Engineer: The target is a DUF4625 domain-containing protein from Flavobacteriaceae, possibly just one domain of it.

Its sequence is: MKKIASLSFALIGLLIISSCSDDDNMVADTTKPTIQIITPTDDQEIEPGSVLNFKADLKDNIGLASYKIEVHSAEDGHQHKAKQSEAEEFHYDFSAEVPSKSPEFTVEKPINVPEDVKEGHYHVGITVLDVNGNQNQQFIEVFIGDEHEH

The starting binder is a nanobody: QVQLQESGGGLVQAGGSLRLSCAASGRTFSLYDMGWFRQAPGKEREFVAAVIWIGGLTYYADSVKGRFTISRDNAKNTVFLQMNSLKPEDTAVYYCAGREGFDNLTLASTYDYWGKGTQVTVSS

Modelled complex:
Amino acid sequence: MKKIASLSFALIGLLIISSCSDDDNMVADTTKPTIQIITPTDDQEIEPGSVLNFKADLKDNIGLASYKIEVHSAEDGHQHKAKQSEAEEFHYDFSAEVPSKSPEFTVEKPINVPEDVKEGHYHVGITVLDVNGNQNQQFIEVFIGDEHEH
Amino acid sequence: QVQLQESGGGLVQAGGSLRLSCAASGRTFSLYDMGWFRQAPGKEREFVAAVIWIGGLTYYADSVKGRFTISRDNAKNTVFLQMNSLKPEDTAVYYCAGREGFDNLTLASTYDYWGKGTQVTVSS
């Protein structure tokens, strides 16, 4: 087994690769930021009129630039009038820059869920952009409603 | 399946402003990212600005930060580039681009749809 042997091989390879990794900026910058949504959890039930506490850990190898939190209905758009025609679909978004373009950042955002929200399944998620133009996103599904059957 | 058409280019003095528009038509519901690229004579096409999703995150080349603003009007399937404090080095043909998949915003080769371009000329 060979963890020590990589040292000698890496010495020669590092010198050559360092020379070959000259500044091809298009290739060197393709590492995506990572996202871990902590809350809410997938399939979480959320009461109308409550606070949805969005929390996510963001990481990047170089630096984070900005993020956008979104909440939107997962319902079939063509049948929306048949169920809760007077209730408005809840939509939320929030965007901000990451302070100092830090390579690590914890997003915490309390989101007020309207008392009269249109009940159903919603997508909750975040889109993240790093300082080099790489992006990533993660969405989960939650249920907003008085029934706790999900 | 998506067509892009730029407008709003022209001749302007240094320090002036222009607003470019890009109208999208066809199967526009499939677009994830839209952006602007530019090409000066004898140079490679370079990234200018991009926007993720409707009203979403924006990203700018360092050379245009603070001077240019990208925005999207999804109801009109239109992307705008507001260019302020223009400099002679901003002179180029400006191309609108769009794609269905998402990737690094700056990589022109990842964009599927391109407009024909609009000339911007900034005189000193």

Where does it sit?

Analyst: On target strands carrying Ser66 to Lys68, Thr127, Leu129 and Gly133 to Gln135, and on nearby loop residues including Val131 and Asn132. The binder uses mainly CDR2 and CDR3. Numbering is sequential along each chain, with no antibody scheme. All structures and binding effects here are computed, and none is measured.

Engineer: Take L105I. The binder's Leu105, in CDR3, rests against target Leu129 and shares a backbone hydrogen bond with Gly133. Does the mutant gain or lose affinity?

Analyst: It loses a great deal of predicted affinity, and has no reliable placement. Isoleucine branches right beside the backbone, which may disturb that bond or the fit against Leu129.

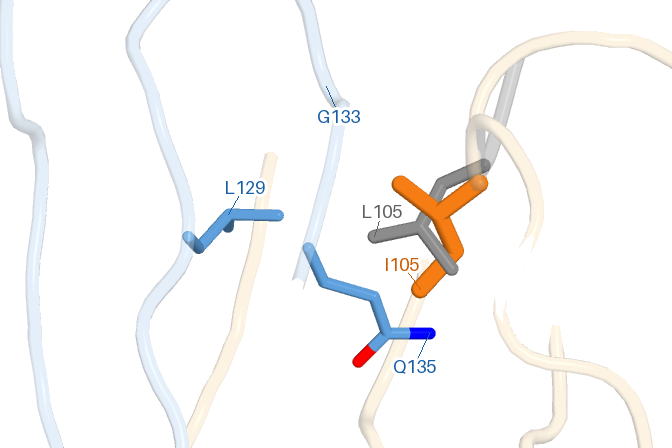
L105I near Leu129, Gly133 and Gln135, with the old side chain gray, the new orange and target residues blue. Throughout, dashed lines are the polar contacts of just the one model drawn; the text goes by what most predictions agree on, which may be fewer bonds.

Engineer: In G56I/L57V/L105I, CDR2 changes too. Gly56 grazes target Lys68, while Leu57 lies across Ser66, Tyr67, Lys68, Thr127 and Leu129. Favourable or unfavourable?

Analyst: Very unfavourable in the prediction, with the docking uncertain. Valine may be too short to span those strands, but L105I alone could account for the loss.

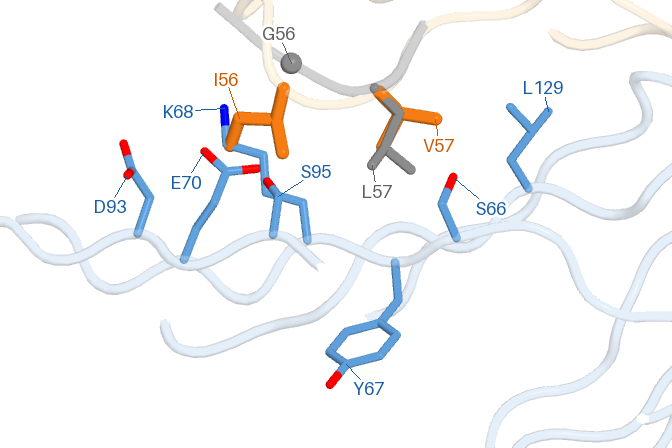
L57V and G56I overlaid on the earlier pose, near target Ser66 to Lys68 and Leu129.

Engineer: L57H/T58I/L105N replaces both those leucines, plus Thr58, which only brushes target Leu129. How does predicted affinity change?

Analyst: It falls sharply, and no dependable complex emerges. Polar replacements plausibly suit Leu129 poorly, though the mutations can't be separated.

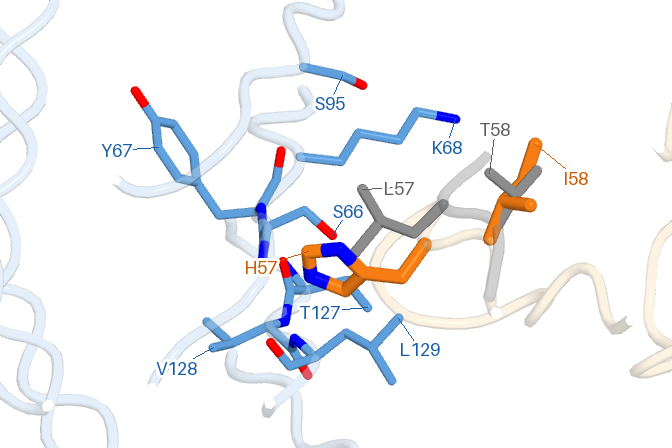
L57H and T58I overlaid on the earlier pose, near target Ser66 to Lys68 and Thr127 to Leu129.

Engineer: G56Q/F102T/L107V changes Gly56, beside target Lys68, and two CDR3 residues: Phe102, which leans on Gln135, and Leu107, which has no lasting contact. Does it compromise binding?

Analyst: Yes, severely, according to the model, which cannot settle on a pose. Threonine may cover too little of Gln135, or CDR2 may need glycine's flexibility.

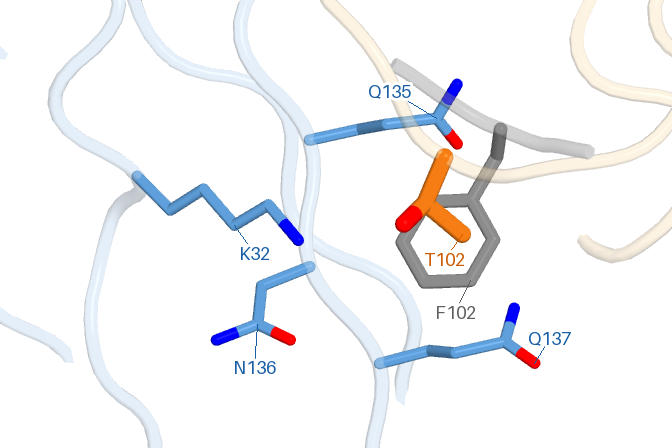
F102T overlaid on the earlier pose, near target Lys32 and Gln135 to Gln137.

Engineer: L57H/L105R/L107E swaps the two leucines touching target Leu129, and the noncontacting Leu107. Stronger or weaker?

Analyst: Predicted to be much weaker, with no trustworthy arrangement. Burying arginine's charge against Leu129 would be costly, though that is only one candidate cause.

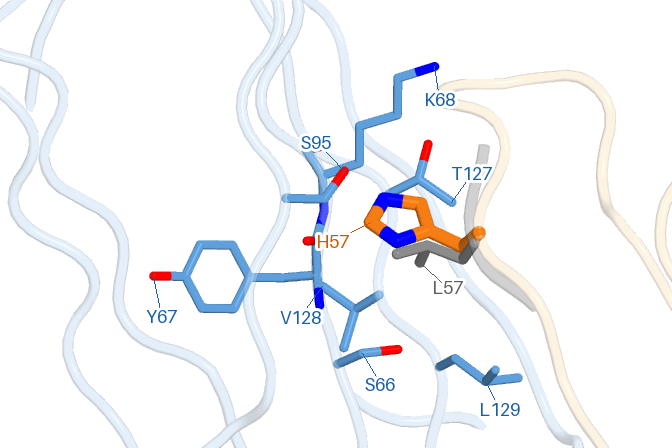
L57H overlaid on the earlier pose, near target Ser66 to Lys68 and Thr127 to Leu129.

Engineer: Now D103T alone. Asp103, in CDR3, hydrogen-bonds to target Gln135 through its backbone. Is affinity gained or lost?

Analyst: Much is lost in the prediction, and the placement is unresolved. Threonine could make the same backbone bond, so the contacts don't explain this. Perhaps aspartate helps shape the loop.

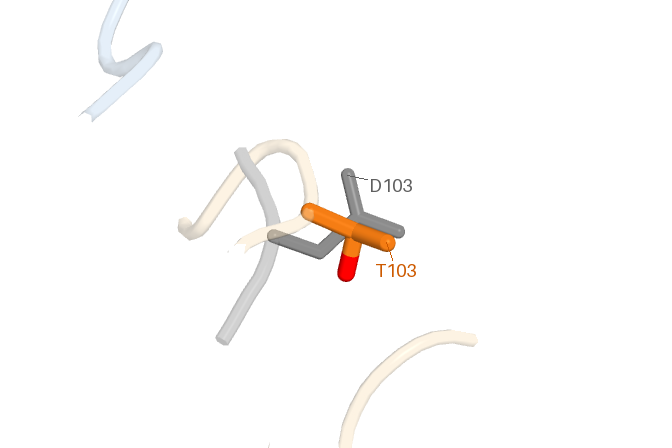
D103T overlaid on the earlier pose, with no target residue close enough to draw.

Engineer: Consider I52N/I54W/F102Y. Ile52 in CDR2 and Phe102 both touch target Gln135, and Ile54's backbone bonds to Lys68. Is it favourable?

Analyst: It is computed to be highly unfavourable and yields no credible pose. Asparagine gives up nonpolar surface and tryptophan adds bulk near Lys68, but no single mutation can be blamed.

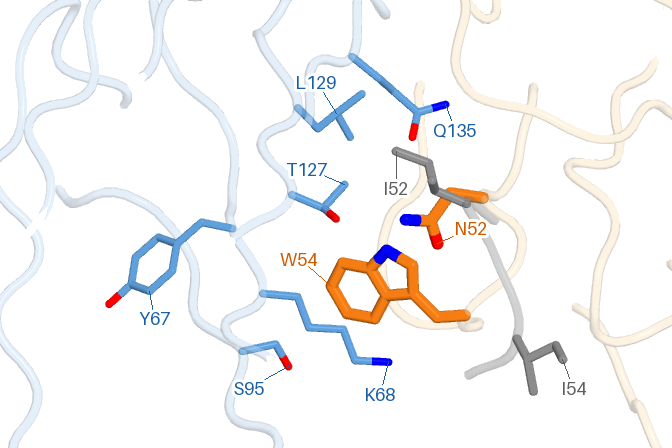
I54W and I52N near target Tyr67, Lys68, Thr127, Leu129 and Gln135.

Engineer: D103W puts a large ring on the residue whose backbone bonds to target Gln135. What happens to predicted affinity?

Analyst: It drops steeply, again without a clear docking. Two very different replacements fare alike, suggesting that aspartate itself matters.

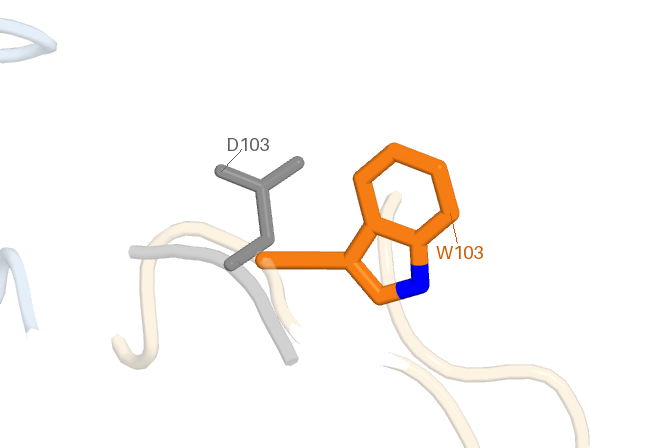
D103W overlaid on the earlier pose, with no target residue near enough to show.

Engineer: In I54S/F102L/A108R, Ile54 has its backbone bond to target Lys68, Phe102 touches Gln135, and Ala108 in CDR3 makes no consistent contact. Does this compromise binding?

Analyst: No, it's a predicted improvement and becomes the incumbent. Ser54 keeps the backbone bond and adds hydrogen bonds to Lys68 and Glu70, so a small hydroxyl seems to suit that charged pair. Leu102 touches both Gln135 and Gln137, while Arg108 stays uninvolved. The credit can't be divided among them.

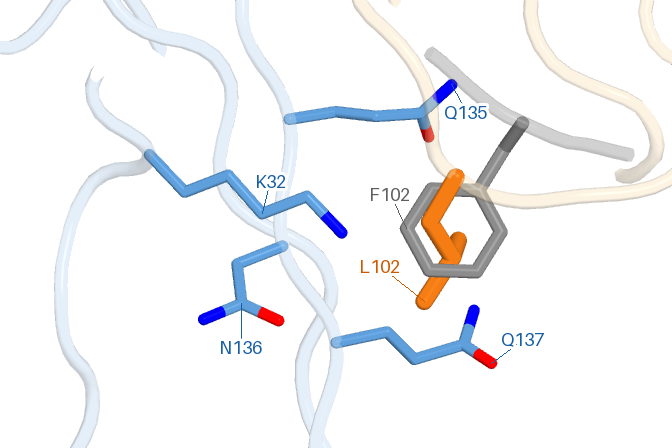
F102L near target Lys32, Gln135, Asn136 and Gln137.

Engineer: On this new incumbent, D103T again replaces the aspartate whose backbone meets target Gln135. Stronger or weaker?

Analyst: Far weaker as modelled, with no secure pose. The apparent need for aspartate persists in this background.

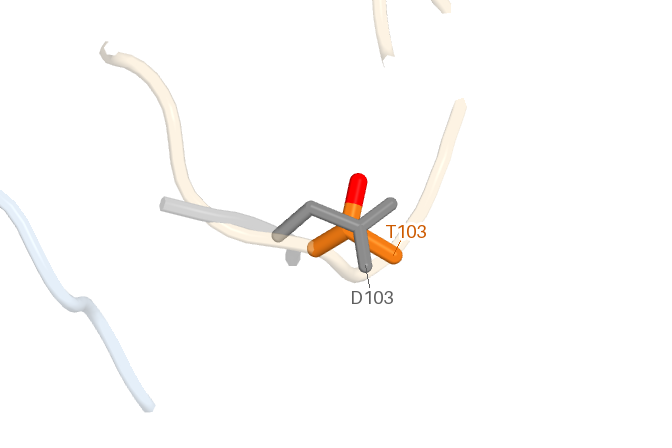
D103T laid onto the earlier pose, with no target residue in drawing range.

Engineer: D33T/L102W changes Asp33 in CDR1, which hydrogen-bonds to target Gln135, and Leu102, against Gln135 and Gln137. Does it gain affinity?

Analyst: It is expected to lose heavily, and its position is uncertain. Threonine may not reach Gln135, or tryptophan may crowd the strand.

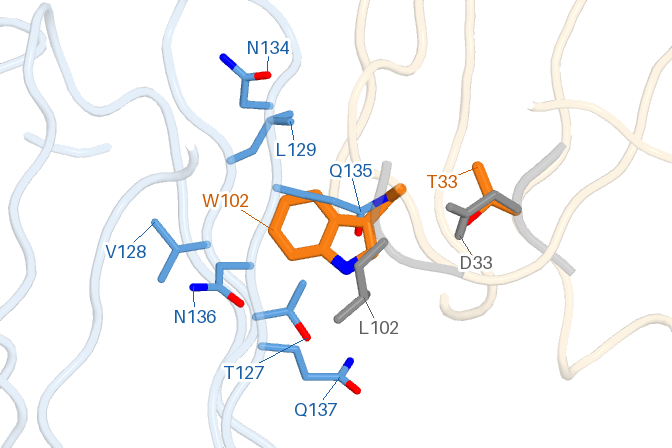
L102W and D33T overlaid on the earlier pose, near target Thr127 to Leu129 and Asn134 to Gln137.

Engineer: For I52L/L102F, Ile52 now rests on target Thr127, and Leu102, on the two glutamines, reverts to phenylalanine. Favourable or not?

Analyst: Strongly unfavourable by prediction, with no convincing complex. The ring may fit less well than leucine, but the change at 52 confounds that reading.

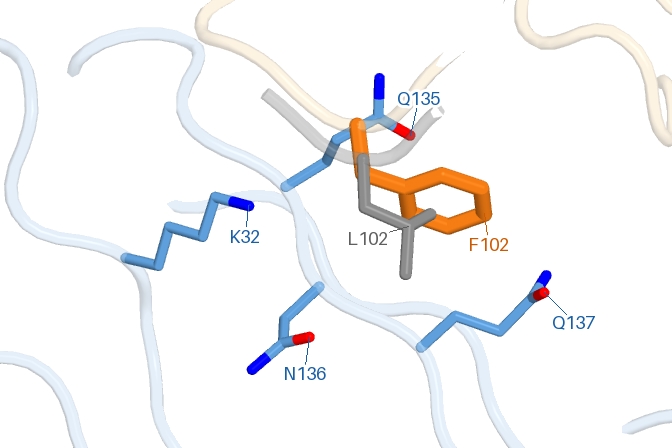
L102F near target Lys32 and Gln135 to Gln137.

Engineer: L105I/T106V alters Leu105, against target Leu129 and Gly133, and its neighbour Thr106, which skims Asn132. How does predicted affinity respond?

Analyst: It plunges, and the binder can't be placed reliably. That echoes L105I alone, leaving valine's effect unknown.

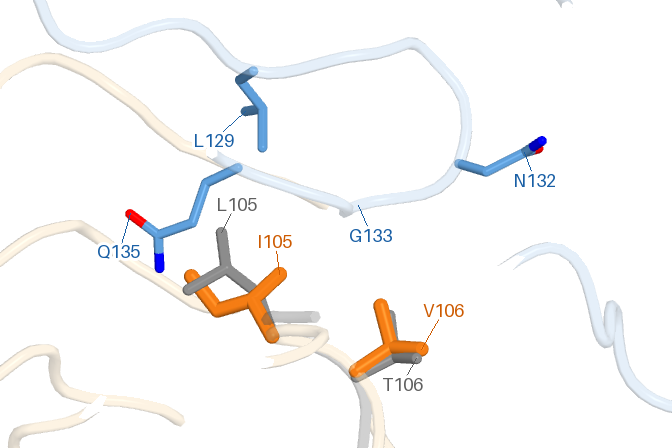
L105I and T106V overlaid on the earlier pose, near target Leu129, Asn132, Gly133 and Gln135.

Engineer: I52L by itself changes only the branching of the side chain on target Thr127. Does it compromise binding relative to the incumbent?

Analyst: Yes, the prediction is worse, though less drastically than with L102F added. The pose shifts, Leu52 meets Gln135 instead, and Ser54 loses its bond to Glu70. Isoleucine's shape probably helps hold CDR2 in position.

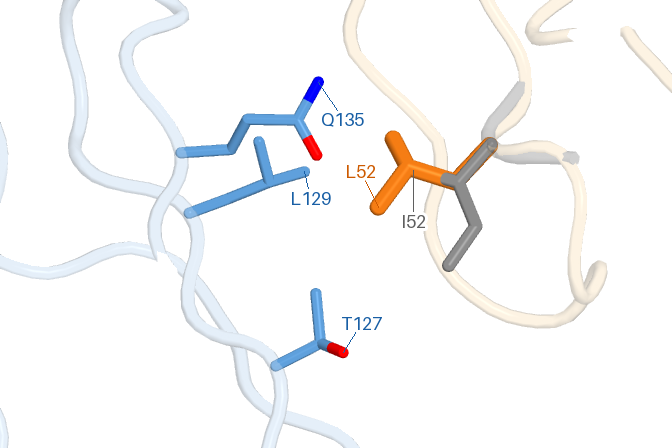
I52L near target Thr127, Leu129 and Gln135, with the old binder laid onto the new pose.

Engineer: R99G/L102F removes the side chain of Arg99, a CDR3 residue in slight contact with target Gln135, and replaces Leu102, against Gln135 and Gln137. Stronger or weaker?

Analyst: Much weaker in the model, with the pose undetermined. Glycine may loosen CDR3. Both reversions to phenylalanine fare badly, but neither comes alone.

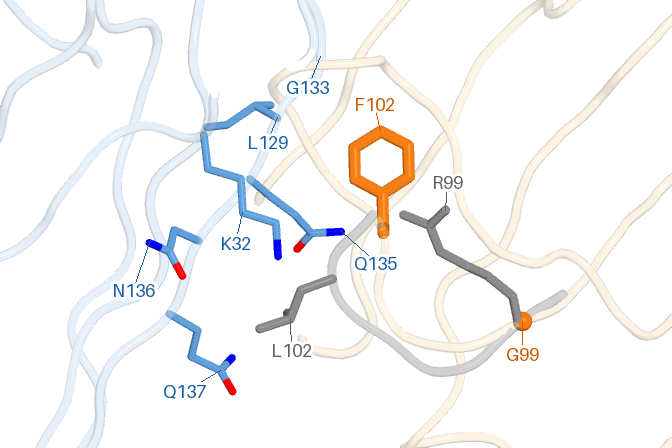
L102F and R99G overlaid on the earlier pose, near target Lys32, Leu129 and Gln135 to Gln137.

Engineer: W53R replaces a CDR2 tryptophan that lightly touches target Glu70 and Gln137. Does affinity gain or lose?

Analyst: It gains in the prediction, and this mutant is the new incumbent. Yet Arg53 forms no persistent contact, and Asp103 loses its backbone bond to Gln135, so the contacts don't account for it. A longer-range attraction to Glu70 is only a possibility.

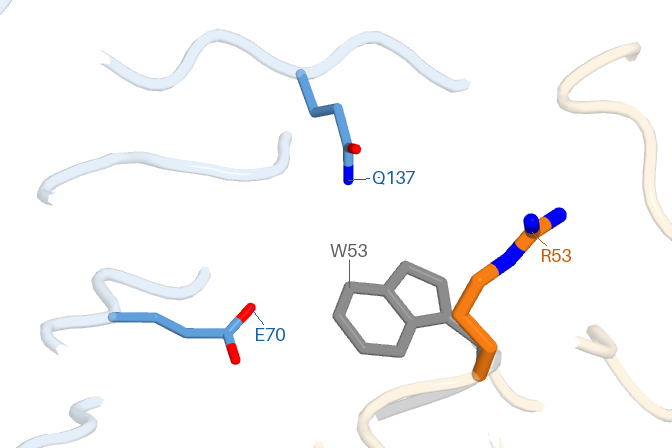
W53R near target Glu70 and Gln137.

Engineer: S54D/L102S changes Ser54, bonded to target Lys68 and Glu70, and Leu102, which now touches just Gln137. Is that favourable?

Analyst: The prediction is very unfavourable. Asp54 keeps only the backbone bond to Lys68 and brings its negative charge close to Glu70, while Ser102 touches Gln135 instead. Repulsion and lost nonpolar surface could both contribute.

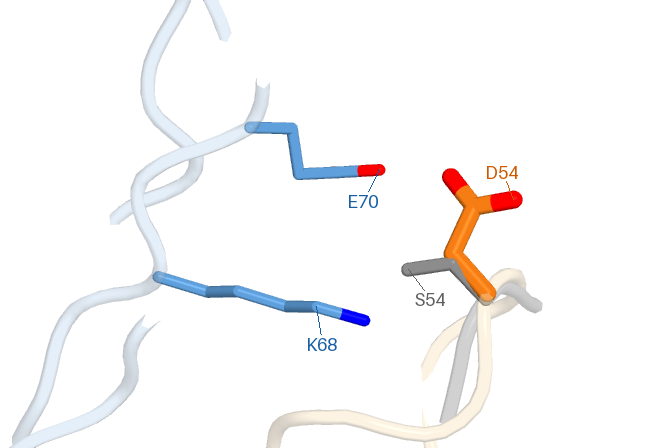
S54D near target Lys68 and Glu70, with the old binder laid onto the new pose.

Engineer: R99M/L102I changes Arg99, at the edge of target Gln135, and Leu102, against Gln137. What does predicted affinity do?

Analyst: It rises, making this the incumbent. Ile102 lies along Gln135, Asn136 and Gln137, and its backbone hydrogen-bonds to Lys32. Asp103 regains its bond to Gln135, which Met99 still only grazes. Isoleucine may seat the loop better along the strand, but replacing arginine could help too.

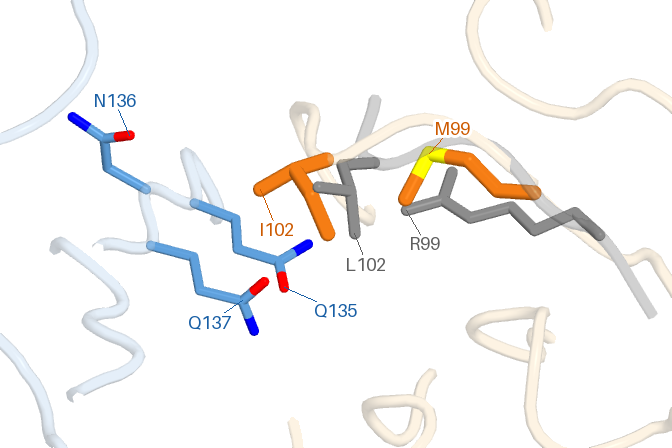
L102I and R99M near target Gln135, Asn136 and Gln137.

Engineer: Which design is best overall?

Analyst: That last one, carrying W53R/I54S/R99M/F102I/A108R relative to the start. It is predicted to bind far better, and its interface is modelled with confidence.

Its sequence is: QVQLQESGGGLVQAGGSLRLSCAASGRTFSLYDMGWFRQAPGKEREFVAAVIRSGGLTYYADSVKGRFTISRDNAKNTVFLQMNSLKPEDTAVYYCAGMEGIDNLTLRSTYDYWGKGTQVTVSS

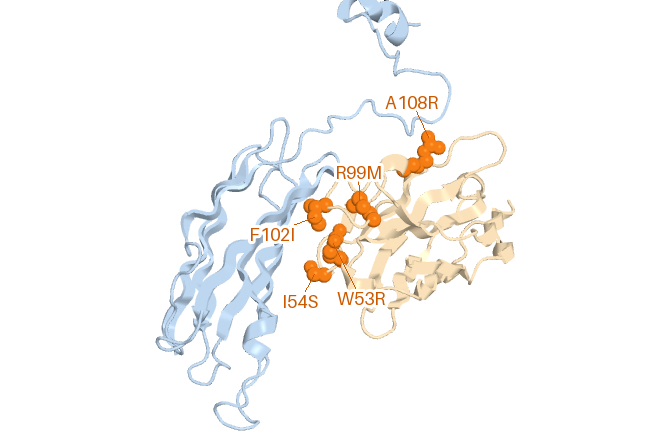
The final complex, with the target pale blue, the binder pale orange and side chains differing from the start as orange spheres.

Engineer: What does this target want from a binder?

Analyst: In CDR2, the predictions favor isoleucine at binder position 52 against Thr127, and a small, neutral hydrogen-bonding residue such as serine at 54 facing Lys68 and Glu70. Gly55's backbone also bonds to Lys68, and Leu57 bridges the strands, although it is never changed alone. Arginine is preferred to tryptophan at 53, for unclear reasons.

In CDR3, they favor a medium aliphatic side chain at 102 along Gln135 to Gln137, aspartate at 103, and leucine at 105 against Leu129, its backbone paired with Gly133. The best design also retains Asp33 bonded to Gln135, Tyr59 bonded to Val131's backbone, and Asn104 bonded to Asn132 and Asn134.

The clearest things to avoid are replacing Asp103 and swapping leucine and isoleucine at 52 or 105, where shape appears to matter beyond hydrophobicity. On evidence from combined mutations only, the predictions also disfavor a negative charge at 54, polar residues at 57 or 105, and aromatic or small polar side chains at 102.